Side-chain substitutions in a nanobody against a TetR-like C-terminal domain

Target, a TetR-like C-terminal domain-containing protein from Paenibacillus (possibly one domain of it): MLFEHIYEHSAIYTVFMKSDMLIVLREKMFIALKKISTEELVYTRKDIDEELLIIYSLNALLGLIFHWVESSFKHSPAYMQEQLVKIINYHPTVAKTAIKGSTKR
Binder, the starting nanobody: EVQLVESGGGLVQAGGSLRLFCAASGFTFDYIFIAWLRQAPGKRREWVALIFDDGETHYADSVKDRFTISRDNAKNTVSLQMNSLKPEDTAIYFCARLDPFFRLLWGQGTQVTVSS

Here is the predicted structure of the unmutated complex.
Amino acid sequence: MLFEHIYEHSAIYTVFMKSDMLIVLREKMFIALKKISTEELVYTRKDIDEELLIIYSLNALLGLIFHWVESSFKHSPAYMQEQLVKIINYHPTVAKTAIKGSTKR
Amino acid sequence: EVQLVESGGGLVQAGGSLRLFCAASGFTFDYIFIAWLRQAPGKRREWVALIFDDGETHYADSVKDRFTISRDNAKNTVSLQMNSLKPEDTAIYFCARLDPFFRLLWGQGTQVTVSS
Repeated sequence: MLFEHIYEHSAIYTVFMKSDMLIVLREKMFIALKKISTEELVYTRKDIDEELLIIYSLNALLGLIFHWVESSFKHSPAYMQEQLVKIINYHPTVAKTAIKGSTKR
Repeated sequence: EVQLVESGGGLVQAGGSLRLFCAASGFTFDYIFIAWLRQAPGKRREWVALIFDDGETHYADSVKDRFTISRDNAKNTVSLQMNSLKPEDTAIYFCARLDPFFRLLWGQGTQVTVSS
């Protein structure tokens, strides 16, 4: 499980937490993961731009992980995993600002 | 199995030089970040130097311009050249491997002792 794996290896992230190196580490991980995703993964959705999918997904995942690191692992690994699954499956209903055609005239 | 082994530690007089090595077996250095850390007696472990998979290097302020980290991908090694050593550089030095999948591996450490 991803978050348990990260937690088990948390010691090095703690060393970097008090420096600007955490920001550099995130950037380098993004660059490497983007390259790996571009070169080694097979994408089945033809209606989605692969580059945009990779950029969106990696920034979302890394943002969640590094927020957790910066919080000194505030939430349990199990909670983080549960929330990630819920977030991935989140589909908001019709926007609150939806305008009916009759209100236009 | 993947292993990291540090070597090159020892006793050296202040002002001297020492070169540490971190050798890896069972993997290549593609997409691997290597850090040197150190822990002096009674002190917190601190980072010393970091080299990324693209060769970009970073150093803690306390060692900048005295220490040089480098990697040799053909030999699967990372080294730390330490010049102008000071007694405050006395510590156990560790190499650590990190990859983009958050996999971490530590070496056992090598002792560096700088006598005045």

Residues are numbered sequentially along each chain, not by an antibody scheme. The structures and the verdicts on binding are all computed, and nothing here has been measured.

The site on the target is mostly helical and greasy. Target residues Tyr13, Met21, Val24, Leu25, Met29, Leu33 and Ile36 offer hydrophobic surface, and Ile6, Leu62, Ile65 and Phe66 surround one deeply engaged binder side chain, Phe102. Polar features punctuate this surface: Lys28, which forms salt bridges with binder Asp54 and Glu56, and His5 and His9, which receive backbone hydrogen bonds from binder Phe102 and Leu104. Binder Phe33 and Phe52 lie over Leu25 and Lys28. Each candidate below is compared with the reference, meaning the best design so far, which at first is the starting nanobody.

The first candidate carries His58 to Ile, in CDR2. Predicted binding to the target after this substitution: reduced, tentatively. In the reference, His58 rests against target Met21 and Val24. Ile58 keeps Met21 but loses Val24, and neighbouring Phe52 also lets go of Met21. Isoleucine is hydrophobic, but it lacks the flat aromatic ring of histidine, which may be what serves this edge of the site. The reference stays as it was.

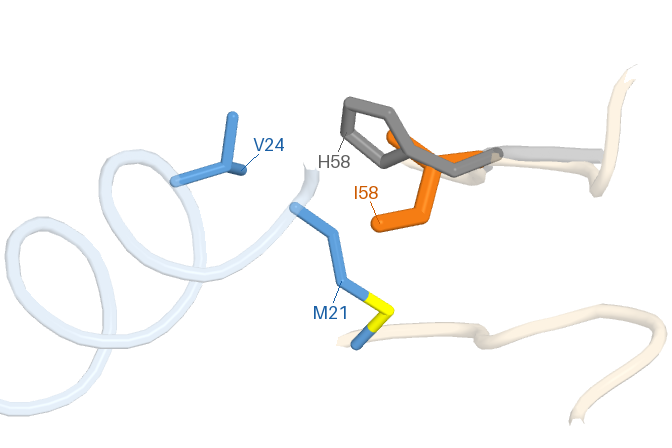
His58 to Ile in the binder, with the old side chain in gray, the new one in orange, and target residues Met21 and Val24 in blue. These views use one predicted model apiece and draw its polar contacts as dashes; some don't hold up in repeat predictions, and the text doesn't count them.

The next candidate carries Leu98 to Asn, in CDR3. Incorporating it is predicted to reduce affinity. Leu98 sits among target Tyr13, Leu25 and Met29. Asn98 gains a hydrogen bond to Tyr13 but gives up Leu25 and Met29. A likely reason is that a polar side chain is a poor match for these hydrophobic neighbours, and one hydrogen bond does not make up the difference. The reference is unchanged.

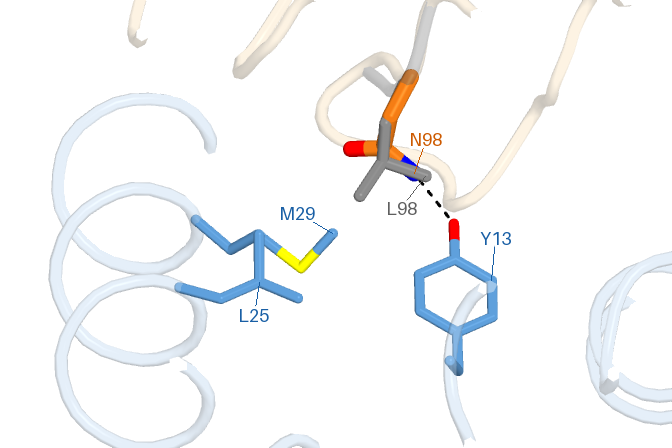
Leu98 to Asn in the binder, beside target residues Tyr13, Leu25 and Met29.

The next candidate combines Leu50 to Tyr and Phe52 to Trp, both in CDR2, with Phe102 to Thr in CDR3. Model output for this triple substitution: badly impaired binding to the target. In the reference, Leu50 makes only marginal contact, Phe52 covers Met21, Val24, Leu25 and Lys28, and Phe102 is surrounded by Ile6, Tyr13, Met29, Leu62, Ile65 and Phe66. The model does not place the variant reliably, so its new contacts cannot be read. Threonine is much smaller than phenylalanine and would probably leave much of that pocket empty, but the three changes are not separated. The reference stands.

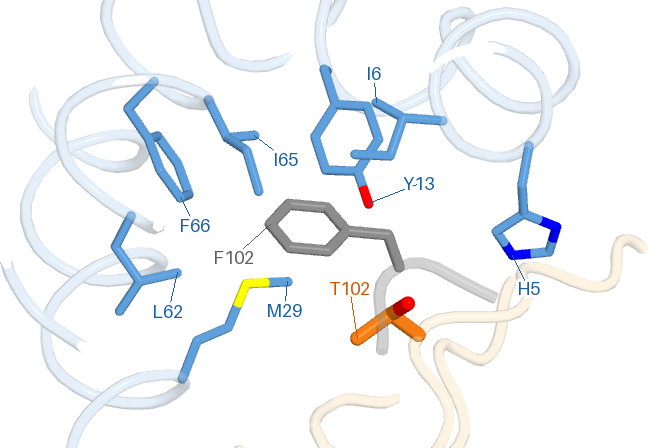
Phe102 to Thr in the binder, laid onto the reference's pose among target residues His5, Ile6, Tyr13, Met29, Leu62, Ile65 and Phe66.

The next candidate combines Asp54 to His in CDR2 with Leu98 to Ile and Leu104 to Arg in CDR3. This triple mutant should, by prediction, bind the target far less avidly than the reference. Asp54 pairs with the positive charge of Lys28, and Leu104 lies against His9 and Ile12. Again the variant has no trustworthy placement. Losing an acid opposite a lysine and putting a charged arginine in a hydrophobic spot are both plausible costs, though neither can be singled out. The reference is kept.

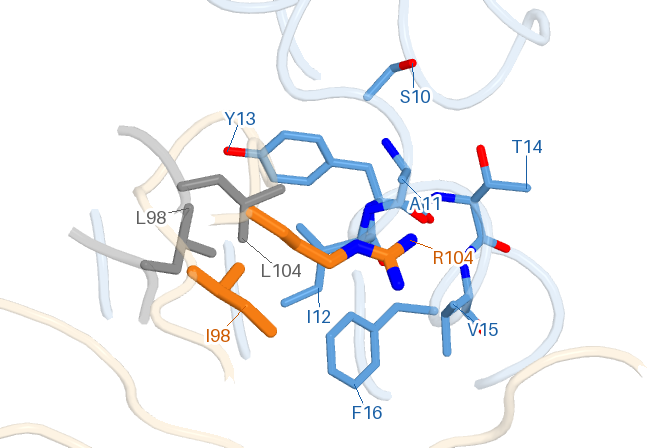
Leu104 to Arg and Leu98 to Ile in the binder, laid onto the reference's pose near target residues Ser10 to Phe16.

The next candidate combines Phe29 to Asp in CDR1 with Pro100 to Phe and Arg103 to Pro in CDR3. Bottom line on the trio: much poorer predicted binding. Position 29 has no steady contact with the target before or after. Phe100 reaches Leu2, Met29 and Leu33 but leaves Ala32, while Pro103 loses most of Arg103's contact with His5. Tyr31 also drops its contacts with Lys35, Ile36 and Glu39. These shifts look modest beside so large a predicted loss, and the contacts do not say which substitution causes it. The reference remains.

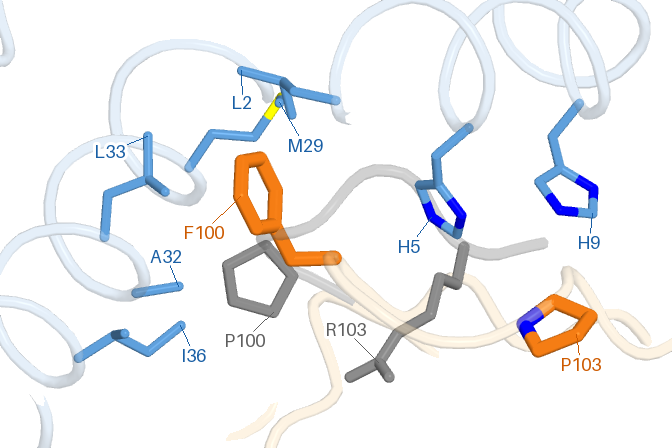
Pro100 to Phe and Arg103 to Pro in the binder, near target residues Leu2, His5, His9, Met29, Ala32, Leu33 and Ile36.

The next candidate carries Tyr31 to Ser, in CDR1. Predicted binding verdict, Ser31 in the binder: steady. Tyr31 touches Ala32, Lys35 and Ile36 and hydrogen-bonds to Glu39, and Ser31 keeps none of this. Ile32 picks up Lys28 and Met29 as Phe33 leaves them for Phe16. Those new contacts may offset the loss. With no gain predicted, the reference keeps Tyr31.

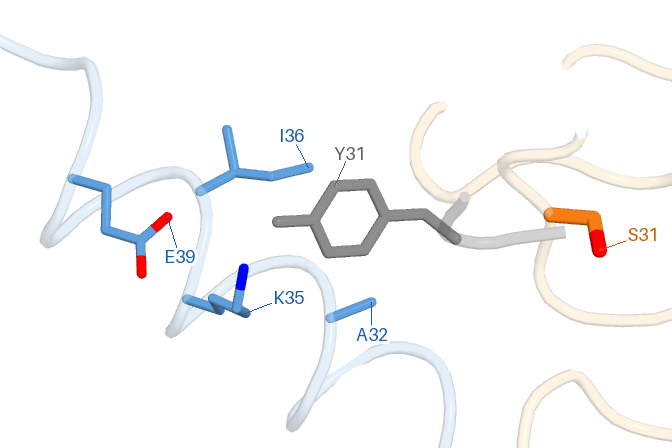
Tyr31 to Ser in the binder, facing target residues Ala32, Lys35, Ile36 and Glu39.

The next candidate combines Phe33 to Gln in CDR1 with Leu50 to Gly and Phe52 to Asp in CDR2. Predicted binding to the target after these substitutions: strongly reduced, though the pose is uncertain. Phe33 and Phe52 together cover Leu25 and Lys28, with Phe52 also reaching Met21 and Val24 and Phe33 reaching Met29. The variant's own contacts cannot be trusted. Replacing two large aromatics with polar side chains probably strips hydrophobic cover from this patch, but the shares are unknown. The reference stays.

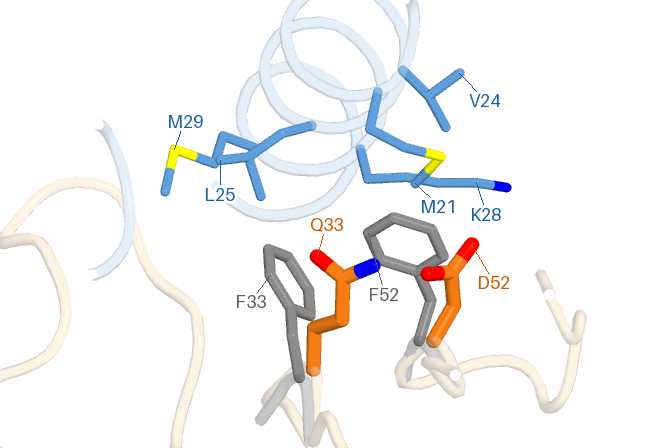
Phe52 to Asp and Phe33 to Gln in the binder, laid onto the reference's pose over target residues Met21, Val24, Leu25, Lys28 and Met29.

The next candidate combines Phe33 to Asn in CDR1, His58 to Met in CDR2 and Arg103 to Asn in CDR3. Incorporating all three is predicted to reduce affinity severely. They replace contacts to Leu25, Lys28 and Met29, to Met21 and Val24, and to His5 respectively. No dependable pose emerges, so blame cannot be divided. The small, polar Asn33 is one plausible contributor. The reference is unchanged.

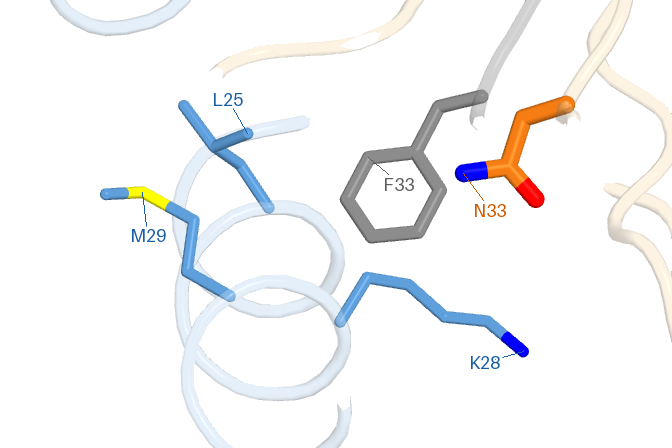
Phe33 to Asn in the binder, beside target residues Leu25, Lys28 and Met29.

The next candidate carries Phe33 to Val alone. Model output for this substitution: impaired binding to the target. Val33 makes no steady contact with the target, whereas Phe33 covers Leu25, Lys28 and Met29. Valine is hydrophobic too, so the likely shortfall is size. Tyr31 also loses contacts, but the Ser31 candidate suggests those matter little. The reference keeps Phe33.

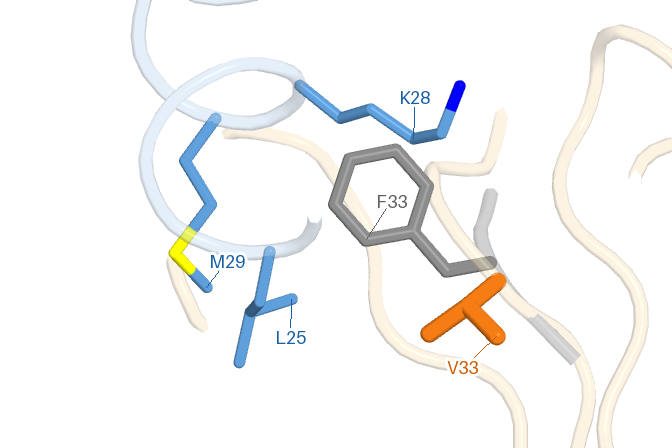
Phe33 to Val in the binder, beside target residues Leu25, Lys28 and Met29.

The next candidate carries Arg103 to Ser, in CDR3. This mutant should, by prediction, bind the target more avidly than the reference. Arg103 lies against His5, while Ser103 hydrogen-bonds to it, and the backbone of Phe101 now does the same. Pro100 gains Met29 as Leu98 loses it. A small, neutral, polar side chain may simply suit His5 better than a long, charged one. Ser103 is carried forward in the new reference.

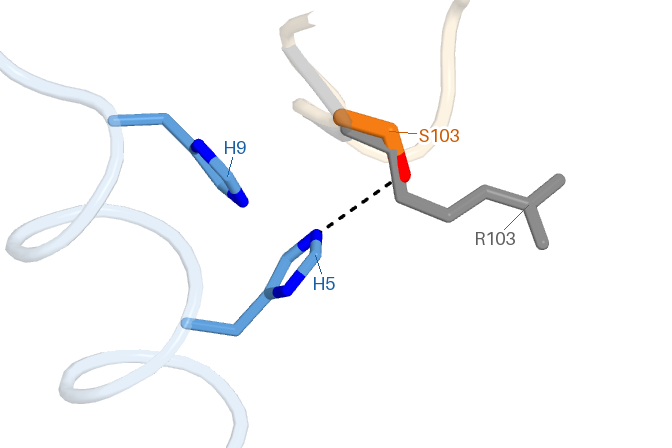
Arg103 to Ser in the binder, near target residues His5 and His9.

The next candidate adds Leu104 to Val, in CDR3. Bottom line on this substitution: improved predicted binding. Leu104 touches His9 and Ile12 in the current reference. Val104 keeps both, adds Tyr13, and forms a backbone hydrogen bond to His9. The more compact side chain may fit more closely here while remaining hydrophobic. The reference now carries Ser103 and Val104.

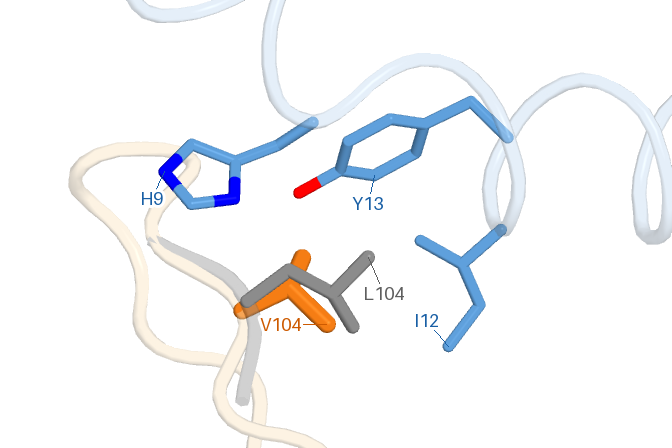
Leu104 to Val in the binder, near target residues His9, Ile12 and Tyr13.

The next candidate carries Ile32 to Leu, in CDR1. Predicted binding verdict, Leu32 in the binder: worsened. Neither side chain has steady contact with the target, and no other contact changes, so the interface offers no explanation. The reference keeps Ile32.

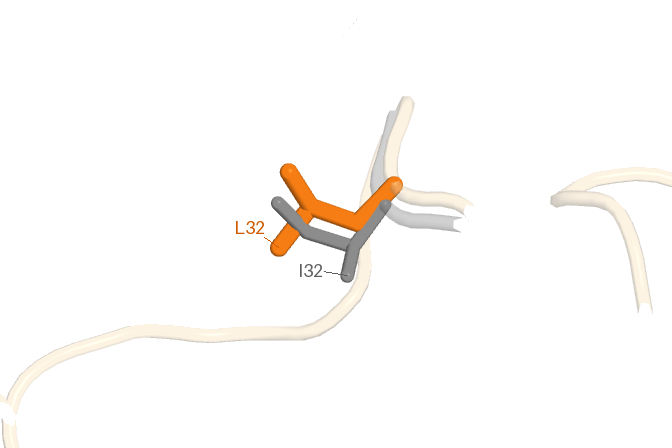
Ile32 to Leu in the binder, with no target residue close enough to be drawn.

The next candidate combines three CDR1 substitutions: Phe29 to Asp, Ile32 to Leu and Phe33 to Trp. Predicted binding to the target after the trio: improved, tentatively. Positions 29 and 32 still have no steady contact, and Trp33 covers the same Leu25, Lys28 and Met29 as Phe33 did. Two contacts elsewhere are even lost, Tyr31 with Lys35 and Phe52 with Met21. The contact list therefore does not explain the gain. Leu32 alone is predicted to hurt, so the benefit presumably needs one or both of its partners. All three join Ser103 and Val104 in the reference.

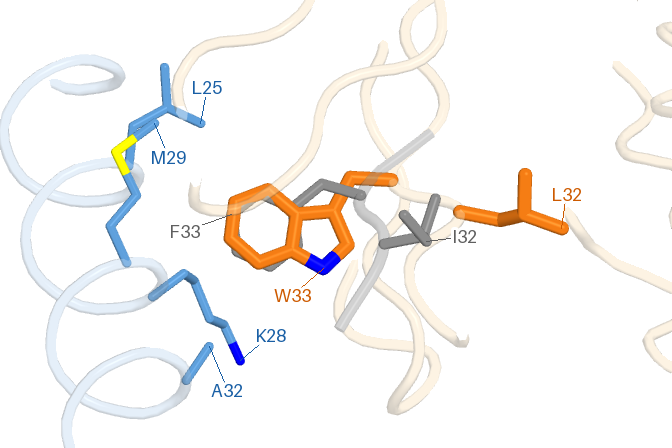
Phe33 to Trp and Ile32 to Leu in the binder, near target residues Leu25, Lys28, Met29 and Ala32.

The next candidate combines three CDR3 substitutions: Leu98 to Asn, Phe101 to Ile and Val104 to Thr. Incorporating them is predicted to reduce affinity sharply. Asn98 loses Ile12 and Leu25. Ile101 keeps Leu33 but loses Ile36 and the backbone hydrogen bond to His5. Thr104 retains its backbone bond to His9 but, of its side-chain contacts, only Ile12. Less hydrophobic cover is a likely common thread, though the individual costs are not resolved. The reference stays.

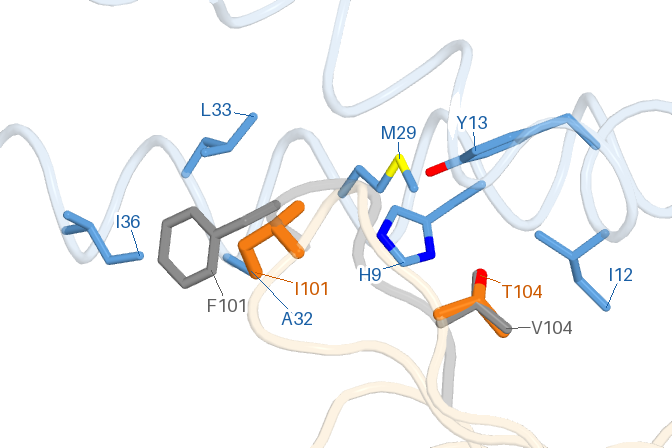
Phe101 to Ile and Val104 to Thr in the binder, near target residues His9, Ile12, Tyr13, Met29, Ala32, Leu33 and Ile36.

The next candidate carries Trp33 to Leu. Model output for this substitution: impaired binding to the target. Trp33 spans Leu25, Lys28 and Met29, while Leu33 only grazes Leu25. Leu32 turns to Lys28 and Met29, evidently without full compensation. As with Val33, a smaller aliphatic side chain probably covers too little. Trp33 remains in the reference.

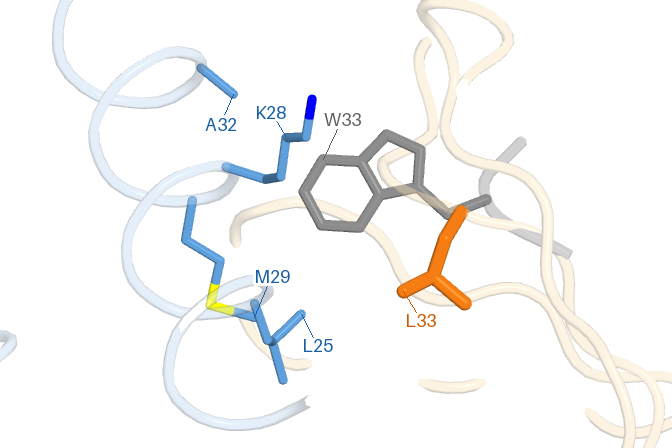
Trp33 to Leu in the binder, near target residues Leu25, Lys28, Met29 and Ala32.

The next candidate carries Phe52 to His, in CDR2. This mutant should, by prediction, bind the target less avidly than the reference. Phe52 covers Val24, Leu25 and Lys28, and His52 holds only Lys28. Histidine is aromatic but smaller and more polar, which probably suits Val24 and Leu25 less well. The reference keeps Phe52.

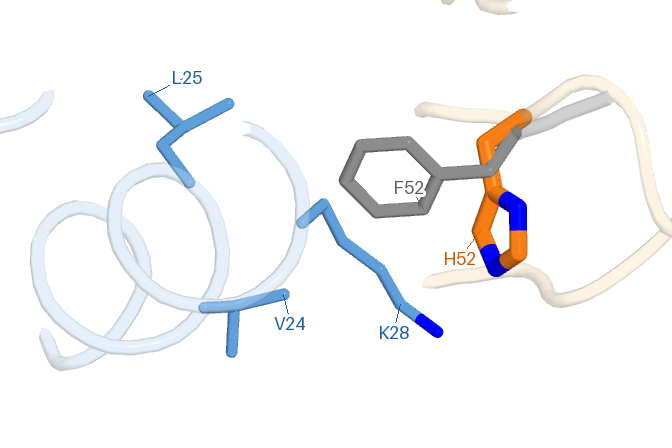
Phe52 to His in the binder, near target residues Val24, Leu25 and Lys28.

The best design overall therefore carries Phe29 to Asp, Ile32 to Leu, Phe33 to Trp, Arg103 to Ser and Leu104 to Val, and is predicted to bind far better than the starting nanobody.
Final binder: EVQLVESGGGLVQAGGSLRLFCAASGFTDDYLWIAWLRQAPGKRREWVALIFDDGETHYADSVKDRFTISRDNAKNTVSLQMNSLKPEDTAIYFCARLDPFFSVLWGQGTQVTVSS

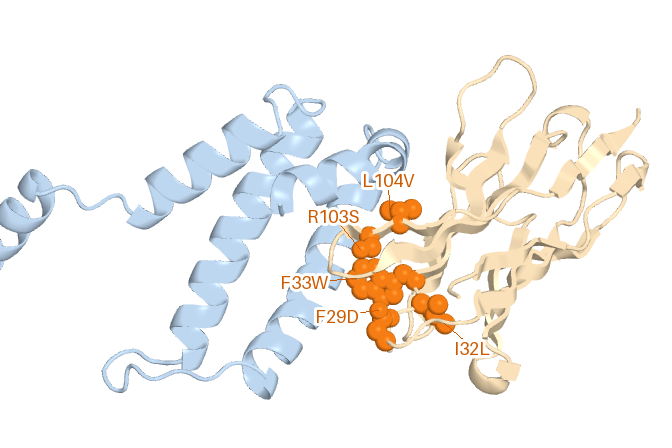
The whole final complex, with the target in pale blue, the binder in pale orange, and the side chains that differ from the start as orange spheres.

What the predictions favor for this target is broad hydrophobic cover with a few well-placed polar contacts. Binder position 33 wants a large aromatic over Leu25, Lys28 and Met29: valine and leucine each fall short alone, while tryptophan appears in the best design, though its own share of that gain is not isolated. Position 52 favors phenylalanine over histidine, and position 98 favors leucine over asparagine. Position 58 is better left as histidine than changed to isoleucine. At position 104, compact, hydrophobic valine beats leucine, and at 103 a small polar serine beside His5 beats arginine.

Other advice is less certain. Phe102 fills the deepest pocket, and Asp54 and Glu56 pair with Lys28, so keeping them is prudent; but Phe102 and Asp54 were changed only in combinations, and Glu56 never. Position 31 tolerates serine, which makes it a freer site. What to avoid, on these predictions, is shrinking the aromatics at 33 and 52 or placing a polar side chain at 98, and it is wise to test substitutions singly before trusting a combination.